The target is a GYD domain-containing protein from Betaproteobacteria.

Target sequence: MPIFIMETRVSVESLRQPRSFEALERGVAGYLEKACPDVKWLGSYATIGPYDYLDIFEANDIEAAMRVSVLVRAYGHGEATIHPAVDWGRFKHLVRNLPELPPV

Starting antibody Fv, with heavy (HC) and light (LC) chains each numbered sequentially: VH: EVQLVESGGDLVKPGGSLKLSCAASGFTFSKYDLSWVRQTPDKRLEWVATIWRVFGWKYYPDSVKGRFTISRDNAKNTLYLQMSSLKSEDSAMYYCARDLDDLDDDTEYWGQGTLVTVSA VL: DIVMTQSPSSLTVTAGEKVTMSCTSSQSLVNQRNHENYLTWYQQKPGQPPKVLIYWASDRDSGVPDRFTGSGSGTDFTLTISSVQAEDLAVYYCQNALIVPGTFGGGTKLELK

Structure prediction before any mutation:
Amino acid sequence: MPIFIMETRVSVESLRQPRSFEALERGVAGYLEKACPDVKWLGSYATIGPYDYLDIFEANDIEAAMRVSVLVRAYGHGEATIHPAVDWGRFKHLVRNLPELPPV
Amino acid sequence: EVQLVESGGDLVKPGGSLKLSCAASGFTFSKYDLSWVRQTPDKRLEWVATIWRVFGWKYYPDSVKGRFTISRDNAKNTLYLQMSSLKSEDSAMYYCARDLDDLDDDTEYWGQGTLVTVSA
Amino acid sequence: DIVMTQSPSSLTVTAGEKVTMSCTSSQSLVNQRNHENYLTWYQQKPGQPPKVLIYWASDRDSGVPDRFTGSGSGTDFTLTISSVQAEDLAVYYCQNALIVPGTFGGGTKLELK
């Protein structure tokens, strides 16, 4: 299955208290289980950067990944950006099969 | 203060129909997922319907699927449970429950219930 | 549906004693994304609706005394009351909070001698 990396930023309105992160997670988790049963979660992290969460998951296609994004944005009251990705091994194979540059 | 007040419980015959209501106050109704939970006379608890705040998705256990319909009216702050083809095993105290909120720590609240008795 | 099994069905104890009750699920309650155990414990006192006691298997809800401890993971969970008080007389239920339908255990009734 294709790999997707999702970056989520929770809205300022939703972050009124530190415990708001926990309440948002409790709320959205059930919706993801129900609406996105075919998603395989590879990793989930809270981050110290321009976004609050980074999630790595496999999904069948871009529409499946979009459903994840829509639900997170609707229930998390925030922004979500999704990047399609490949693992290093697959990327290495792709690079090795590219045409060689001509000699200078 | 959060309040959930159920009504519409009654004595009905097998095969009959009944509509339960849950009047809500003290919170922003449209921001919550809502559920009906029943407690049978032997004190067993069964989750019988949920309606999500997003998209209005509804789901039911097999025991009531096709017979019960959950609905909400956000303008009236009211949750409903339409019950049809009632059986004796549907006799229970029916509770309205408010699920998680994304802005508060106090996430689950139950009403006092309304009694449904299905008897010939 | 996830089957939730509680034991024992009832307990009779003396005030101040430690009480332990168990809950098992027919499949893992671990969420694959956040790794939390989605097991909720409820307390139902006579004549009252159920009230959340513990969520995520071990996190006490607001206002719950620290004598209540939830533990366990995967499929095996335990509720412990370190020193039972008179106000703890209730039926205790566990619930699958991972997937719909959110099924309940049969309950454990706590009584004082």

Every structure and binding outcome here comes from computation rather than experiment.

## Design 1

LC I99, in CDR-L3, rests against target E33. Does LC I99T undermine the starting design's binding?

Prediction: No, it improves on it and becomes the current lead. T99 still meets E33, and HC D33 gains a hydrogen bond to target Y75. A smaller, polar side chain may better suit the neighboring glutamate.

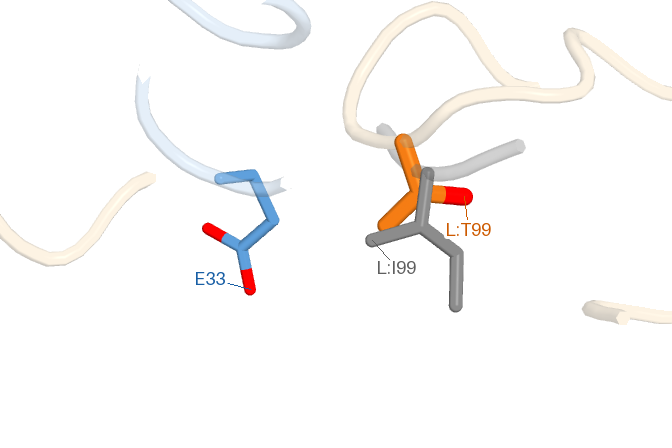
LC I99T beside target E33, with the old side chain gray, the new one orange and target residues blue. Here and below, any dashes link polar atoms that lie close in one sampled model; only those that persist from model to model count as bonds in the text.

## Design 2

LC R33, in CDR-L1, forms salt bridges with target E25 and D55 and lies against W41. Should LC R33K go into affinity maturation?

Prediction: It is optional; binding seems unaffected, and the lead stays. Lysine keeps these contacts, suggesting that either positive side chain suits this acidic site.

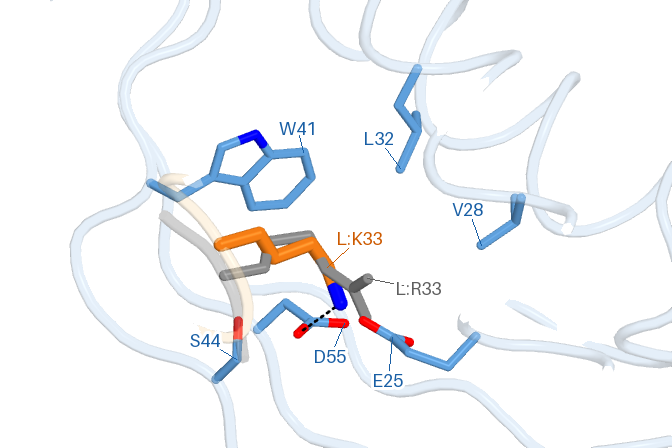
LC R33K near target E25, W41 and D55.

## Design 3

HC D104 grazes target Q17, LC N31 grazes A29, and LC R33 bridges E25 and D55. Could HC D104V with LC N31M and R33H tighten the hold?

Prediction: No, the hold loosens and the pose shifts. V104 remains peripheral, M31 contacts target A29 and E33, and H33 trades salt bridges for hydrogen bonds to E25, S44 and D55. Lost charge pairing may contribute, but no substitution is isolated.

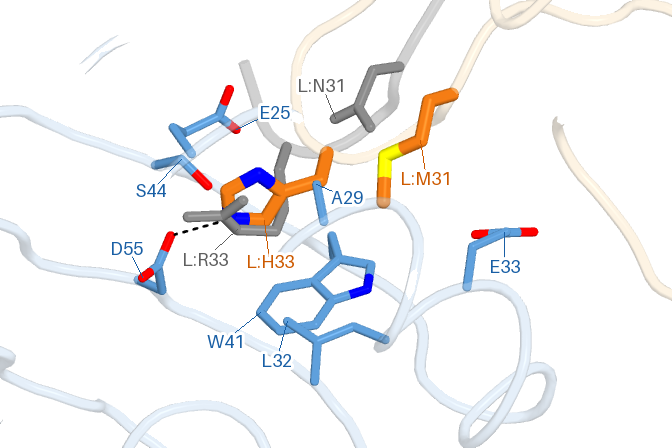
LC R33H and N31M near target E25, A29, E33 and D55.

## Design 4

HC F55 touches target L71 and A74, HC L100 touches A23 and R26, and LC N34 hydrogen-bonds to E25. Do HC F55Y, HC L100I and LC N34V undermine the current lead?

Prediction: Yes, severely. No reliable binding arrangement emerges, so the cause is unclear. One possibility is that valine cannot replace asparagine's hydrogen bond.

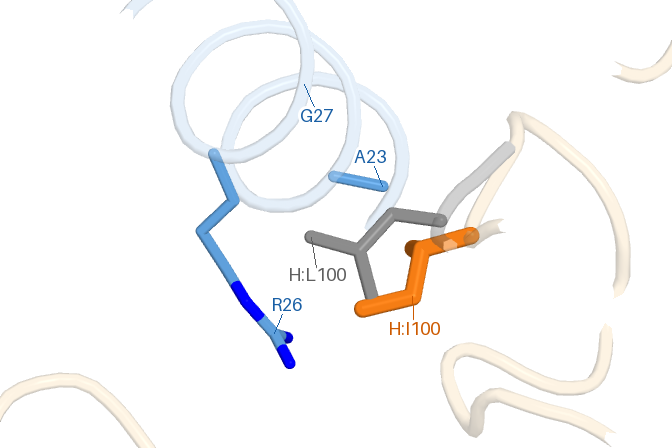
HC L100I near target A23, R26 and G27.

## Design 5

HC Y59, in CDR-H2, lies against target K34 and hydrogen-bonds to it. Should HC Y59K go into affinity maturation?

Prediction: No; it seems to weaken binding. K59 only brushes K34, probably because a second positive charge makes a poor substitute for tyrosine's ring and hydroxyl.

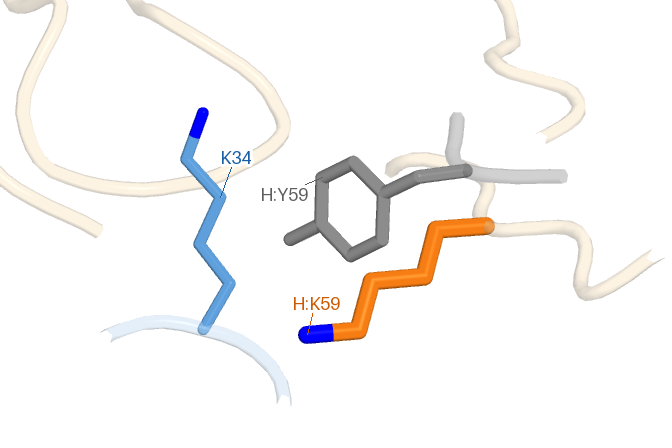
HC Y59K beside target K34.

## Design 6

HC W52, in CDR-H2, leans on target Y31 and K34. Could HC W52K tighten the hold?

Prediction: No, it loosens it. K52 touches target Y31 and Y75 but leaves K34, and HC F55 loses L71. A thin, charged chain likely covers this surface less well than tryptophan's broad ring.

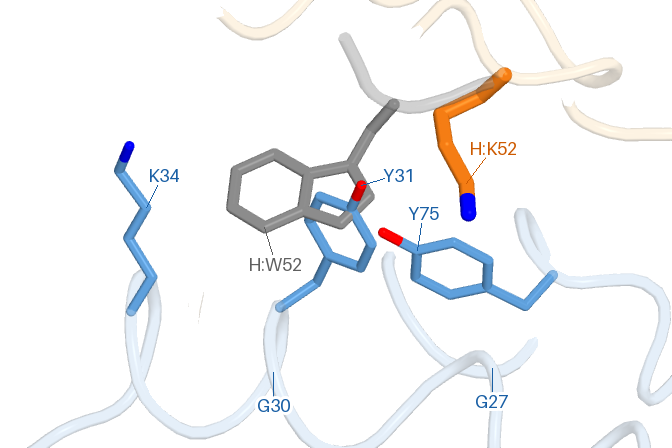
HC W52K near target Y31, K34 and Y75.

## Design 7

HC R53 lies against target Y75 and hydrogen-bonds to its backbone, HC F55 touches L71 and A74, and LC R33 bridges E25 and D55. Do HC R53S, HC F55L and LC R33K undermine the current lead?

Prediction: No, binding improves greatly, and this becomes the current lead. In a shifted pose, the backbones of S53 and L55 hydrogen-bond to target Y75, and L55 nestles against V70, A74 and Y75. K33 keeps both salt bridges and adds target L32.

Smaller CDR-H2 side chains may let the loop settle better against this helix. R33K was neutral alone, but the contributions within this combination cannot be separated.

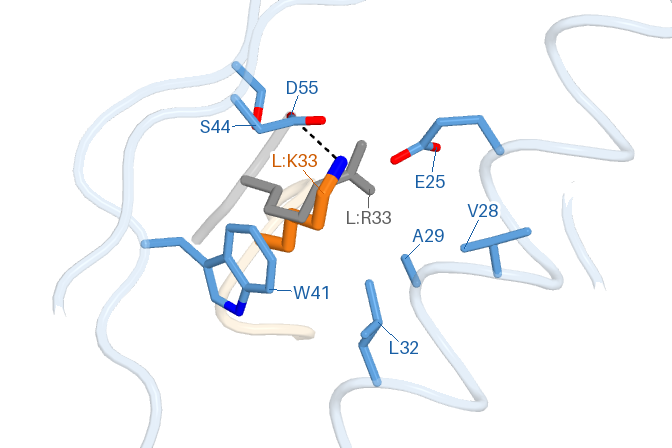
LC R33K near target E25, L32, W41 and D55.

## Design 8

LC K33 pairs with target E25 and D55 while touching L32 and W41. Should LC K33Y go into affinity maturation?

Prediction: No; it seems to weaken binding. Tyrosine contacts target A29, L32 and W41 but forms neither salt bridge. Aromatic packing apparently cannot replace the positive charge.

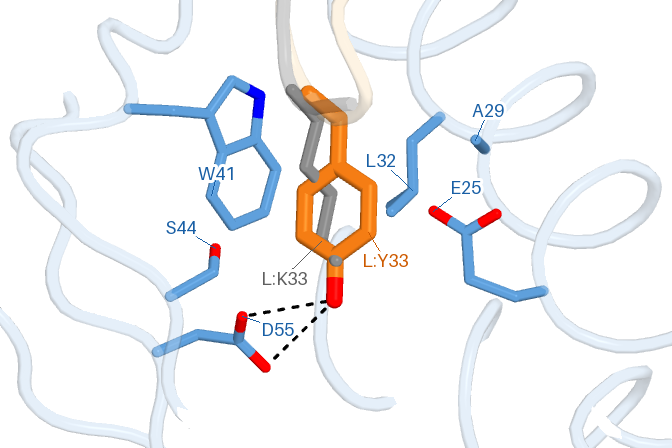
LC K33Y near target E25, L32, W41 and D55.

## Design 9

HC L55 contacts target V70, A74 and Y75, LC N31 hydrogen-bonds to A29's backbone, and LC V100 touches K34. Could HC L55Y with LC N31D and V100L tighten the hold?

Prediction: No, the hold is far looser, with no dependable pose. Design 4 also carries HC Y55, so tyrosine may fit poorly there, though neither design tests it alone.

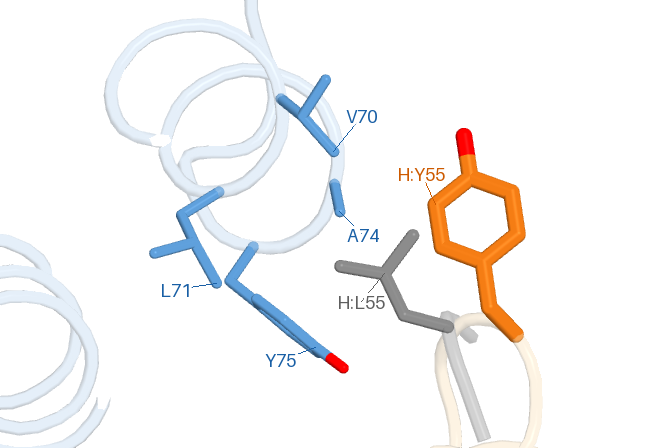
HC L55Y, overlaid on the lead's pose, near target V70, L71, A74 and Y75.

## Design 10

HC S53 hydrogen-bonds through its backbone to target Y75, while LC T99 grazes K34 and LC V100 rests on it. Do HC S53H, LC T99I and LC V100T undermine the current lead?

Prediction: Yes, heavily. The complex cannot be modelled with confidence, leaving no contacts to explain the drop or single out a substitution.

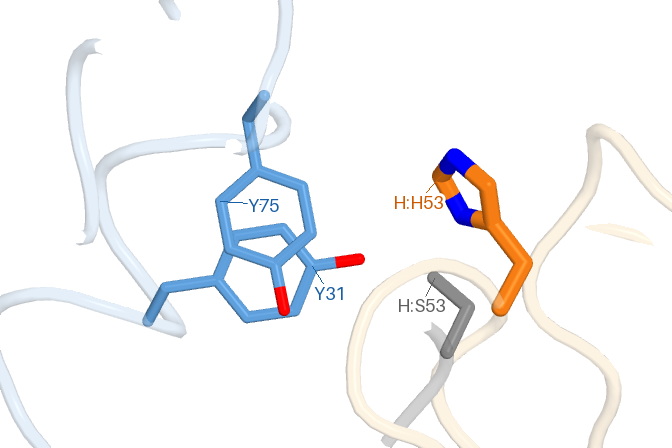
HC S53H near target Y31 and Y75.

## Design 11

HC Y32 has no lasting target contact, HC L103 touches target S14 and H77, and LC K33 bridges E25 and D55. Should HC Y32F, HC L103E and LC K33Y go into affinity maturation?

Prediction: No; together they seem to weaken binding. F32 stays unengaged, E103 hydrogen-bonds to target H77 but leaves S14, and Y33 reaches C36's backbone but lacks the salt bridges. K33Y is unfavorable alone and likely contributes.

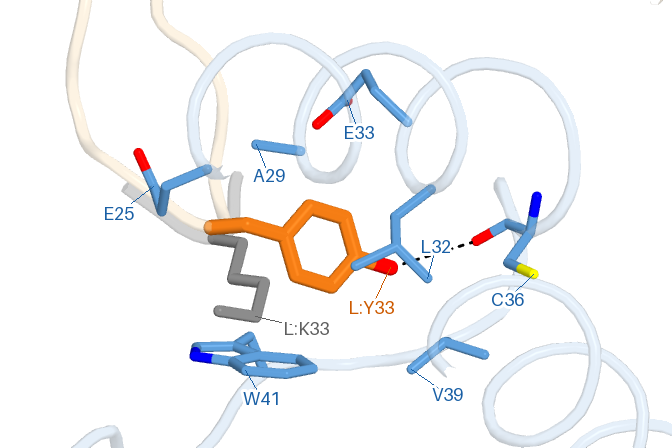
LC K33Y near target E25, L32, C36 and W41.

## Design 12

HC V54 touches target A74 and Y75, LC K33 pairs with E25 and D55, and LC H35 has no persistent contact. Could HC V54I with LC K33Y and H35K tighten the hold?

Prediction: No, it loosens. I54 keeps valine's contacts and adds a backbone hydrogen bond to target Y75, while HC S53 loses its own. K35 stays unengaged, and Y33 again forfeits the salt bridges, a plausible cause.

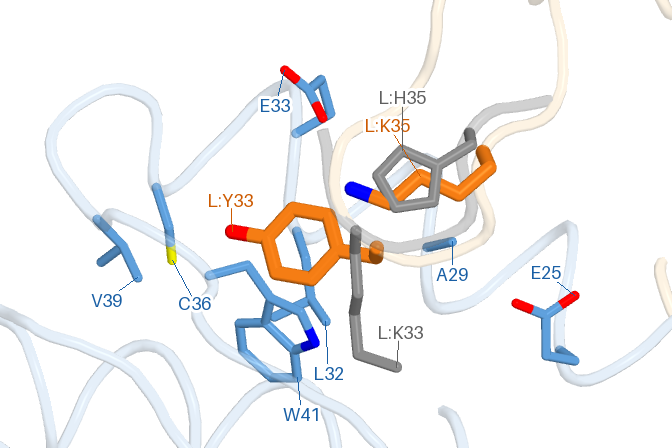
LC K33Y and H35K with target E25, L32, E33 and W41.

## Design 13

HC D104, in CDR-H3, makes no consistent contact with the target. Does HC D104A undermine the current lead?

Prediction: No, it keeps pace without replacing it. Alanine is equally unengaged, suggesting that the charge here matters little.

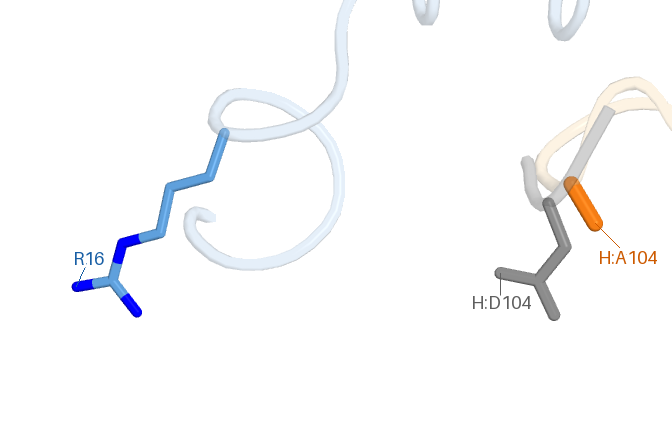
HC D104A with target R16.

## Design 14

LC E36, in CDR-L1, forms a salt bridge with target R26 but sits near the acidic E22 and E25. Should LC E36Y go into affinity maturation?

Prediction: It is optional; binding seems unchanged, and the lead stays. Y36 hydrogen-bonds to target E22 and touches R26, which now pairs with HC D102. Relieved repulsion and new contacts may offset the lost salt bridge.

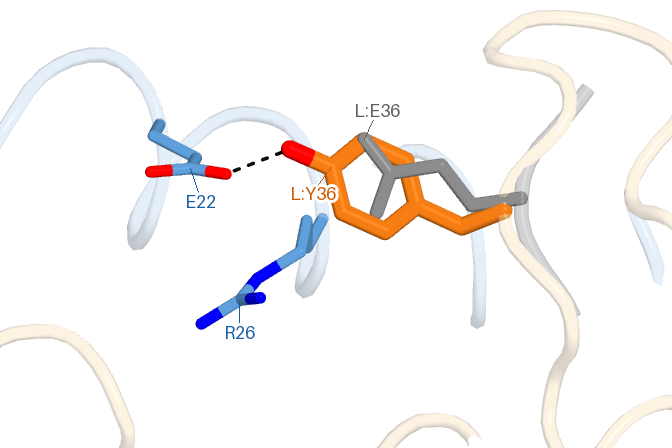
LC E36Y near target E22 and R26.

## Design 15

HC D102 touches target A23, HC L103 touches S14 and H77, and LC D59 pairs with R26. Could HC D102E, HC L103E and LC D59R tighten the hold?

Prediction: No, the hold slackens. E102 pairs with target R26 and R59 with E22, but R59 also sits near the like-charged R26. E103 hydrogen-bonds to H77 yet loses leucine's packing. Either cost could outweigh the new salt bridges.

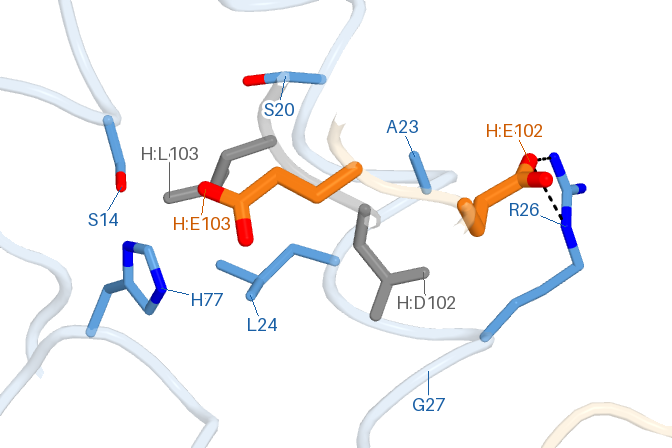
HC D102E and L103E near target S14, A23, R26 and H77.

## Design 16

HC D33 hydrogen-bonds to target Y31, HC L55 contacts V70, A74 and Y75, and LC Y38 hydrogen-bonds to R26's backbone. Do HC D33H, HC L55E and LC Y38H undermine the current lead?

Prediction: Yes, sharply. H33 touches target Y31 and Y75 without a hydrogen bond, E55 only skims V70, and H38 skims R26 and G30. Lost hydrogen bonds and a charge facing a nonpolar patch may all contribute.

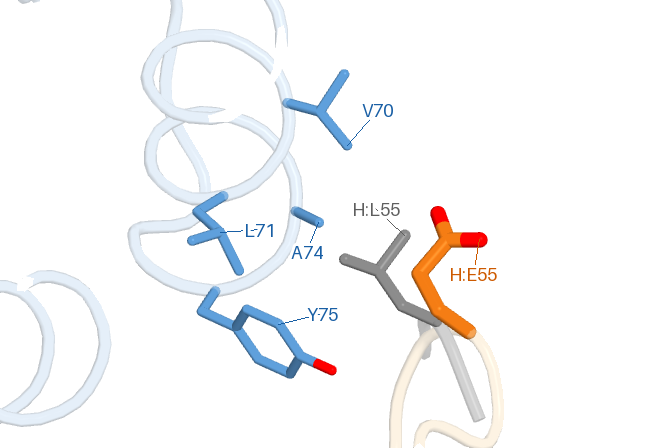
HC L55E near target V70, L71, A74 and Y75.

## Design 17

HC L103, in CDR-H3, rests against target S14 and H77. Should HC L103S go into affinity maturation?

Prediction: No; it seems to weaken binding greatly. Serine loses both contacts and merely grazes target A23, while HC D102 loses its contact with A23. Leucine's nonpolar bulk probably anchors the loop, consistent with the declines in both L103E combinations.

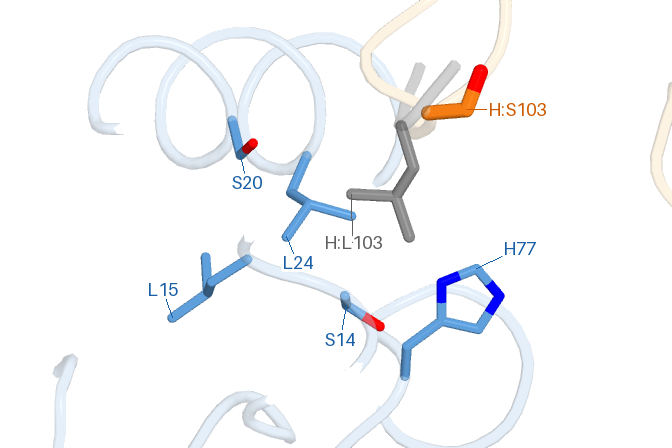
HC L103S near target S14, L24 and H77.

## Design 18

HC W57, in CDR-H2, lies against target A35, R67 and L71. Could HC W57I tighten the hold?

Prediction: No, the hold stays similar, and the lead stays. Isoleucine keeps no steady target contact, so tryptophan's contacts here apparently contribute little.

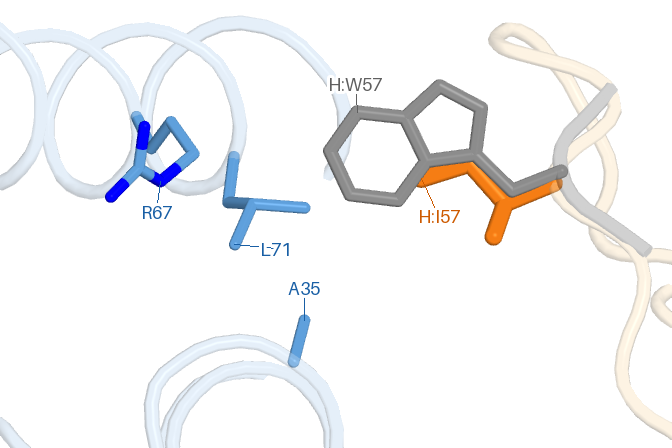
HC W57I near target A35, R67 and L71.

## The final design

Design 7 is the overall best, predicted to bind far better than the start. It carries HC R53S and F55L with LC R33K and I99T.

Final sequence: VH: EVQLVESGGDLVKPGGSLKLSCAASGFTFSKYDLSWVRQTPDKRLEWVATIWSVLGWKYYPDSVKGRFTISRDNAKNTLYLQMSSLKSEDSAMYYCARDLDDLDDDTEYWGQGTLVTVSA VL: DIVMTQSPSSLTVTAGEKVTMSCTSSQSLVNQKNHENYLTWYQQKPGQPPKVLIYWASDRDSGVPDRFTGSGSGTDFTLTISSVQAEDLAVYYCQNALTVPGTFGGGTKLELK

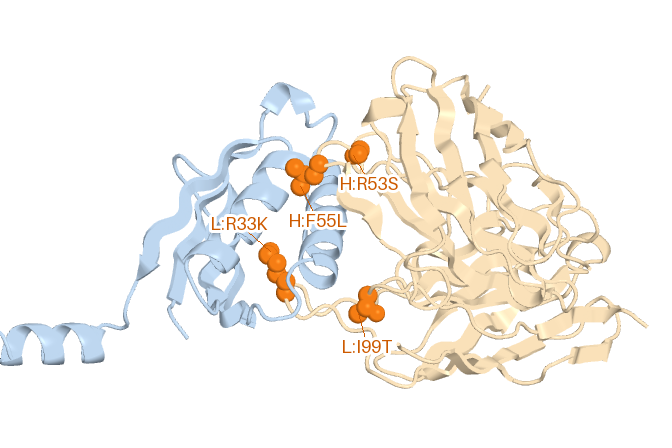
The final complex, with the target pale blue, the binder pale orange and side chains that differ from the start as orange spheres.

## What this target wants

The predictions favor a positive side chain, lysine or arginine, at LC 33 to pair with target E25 and D55. They also favor nonpolar leucine at HC 103 against target S14 and H77, and broad tryptophan at HC 52 against Y31 and K34. In the earlier pose, tyrosine is preferred over lysine at HC 59, and threonine over isoleucine at LC 99.

Along target V70, A74 and Y75, the favored combination has small HC S53 and nonpolar HC L55, both making backbone hydrogen bonds. The hydrogen bonds from HC D33, LC N34 and LC Y38 look worth keeping, though none is tested alone. HC 57, HC 104 and LC 36 each tolerate the substitution tried alone.

The predictions argue against tyrosine at LC 33, serine at HC 103 and lysine at HC 52 or 59. On evidence from combinations only, they also discourage tyrosine or glutamate at HC 55 and glutamate at HC 103.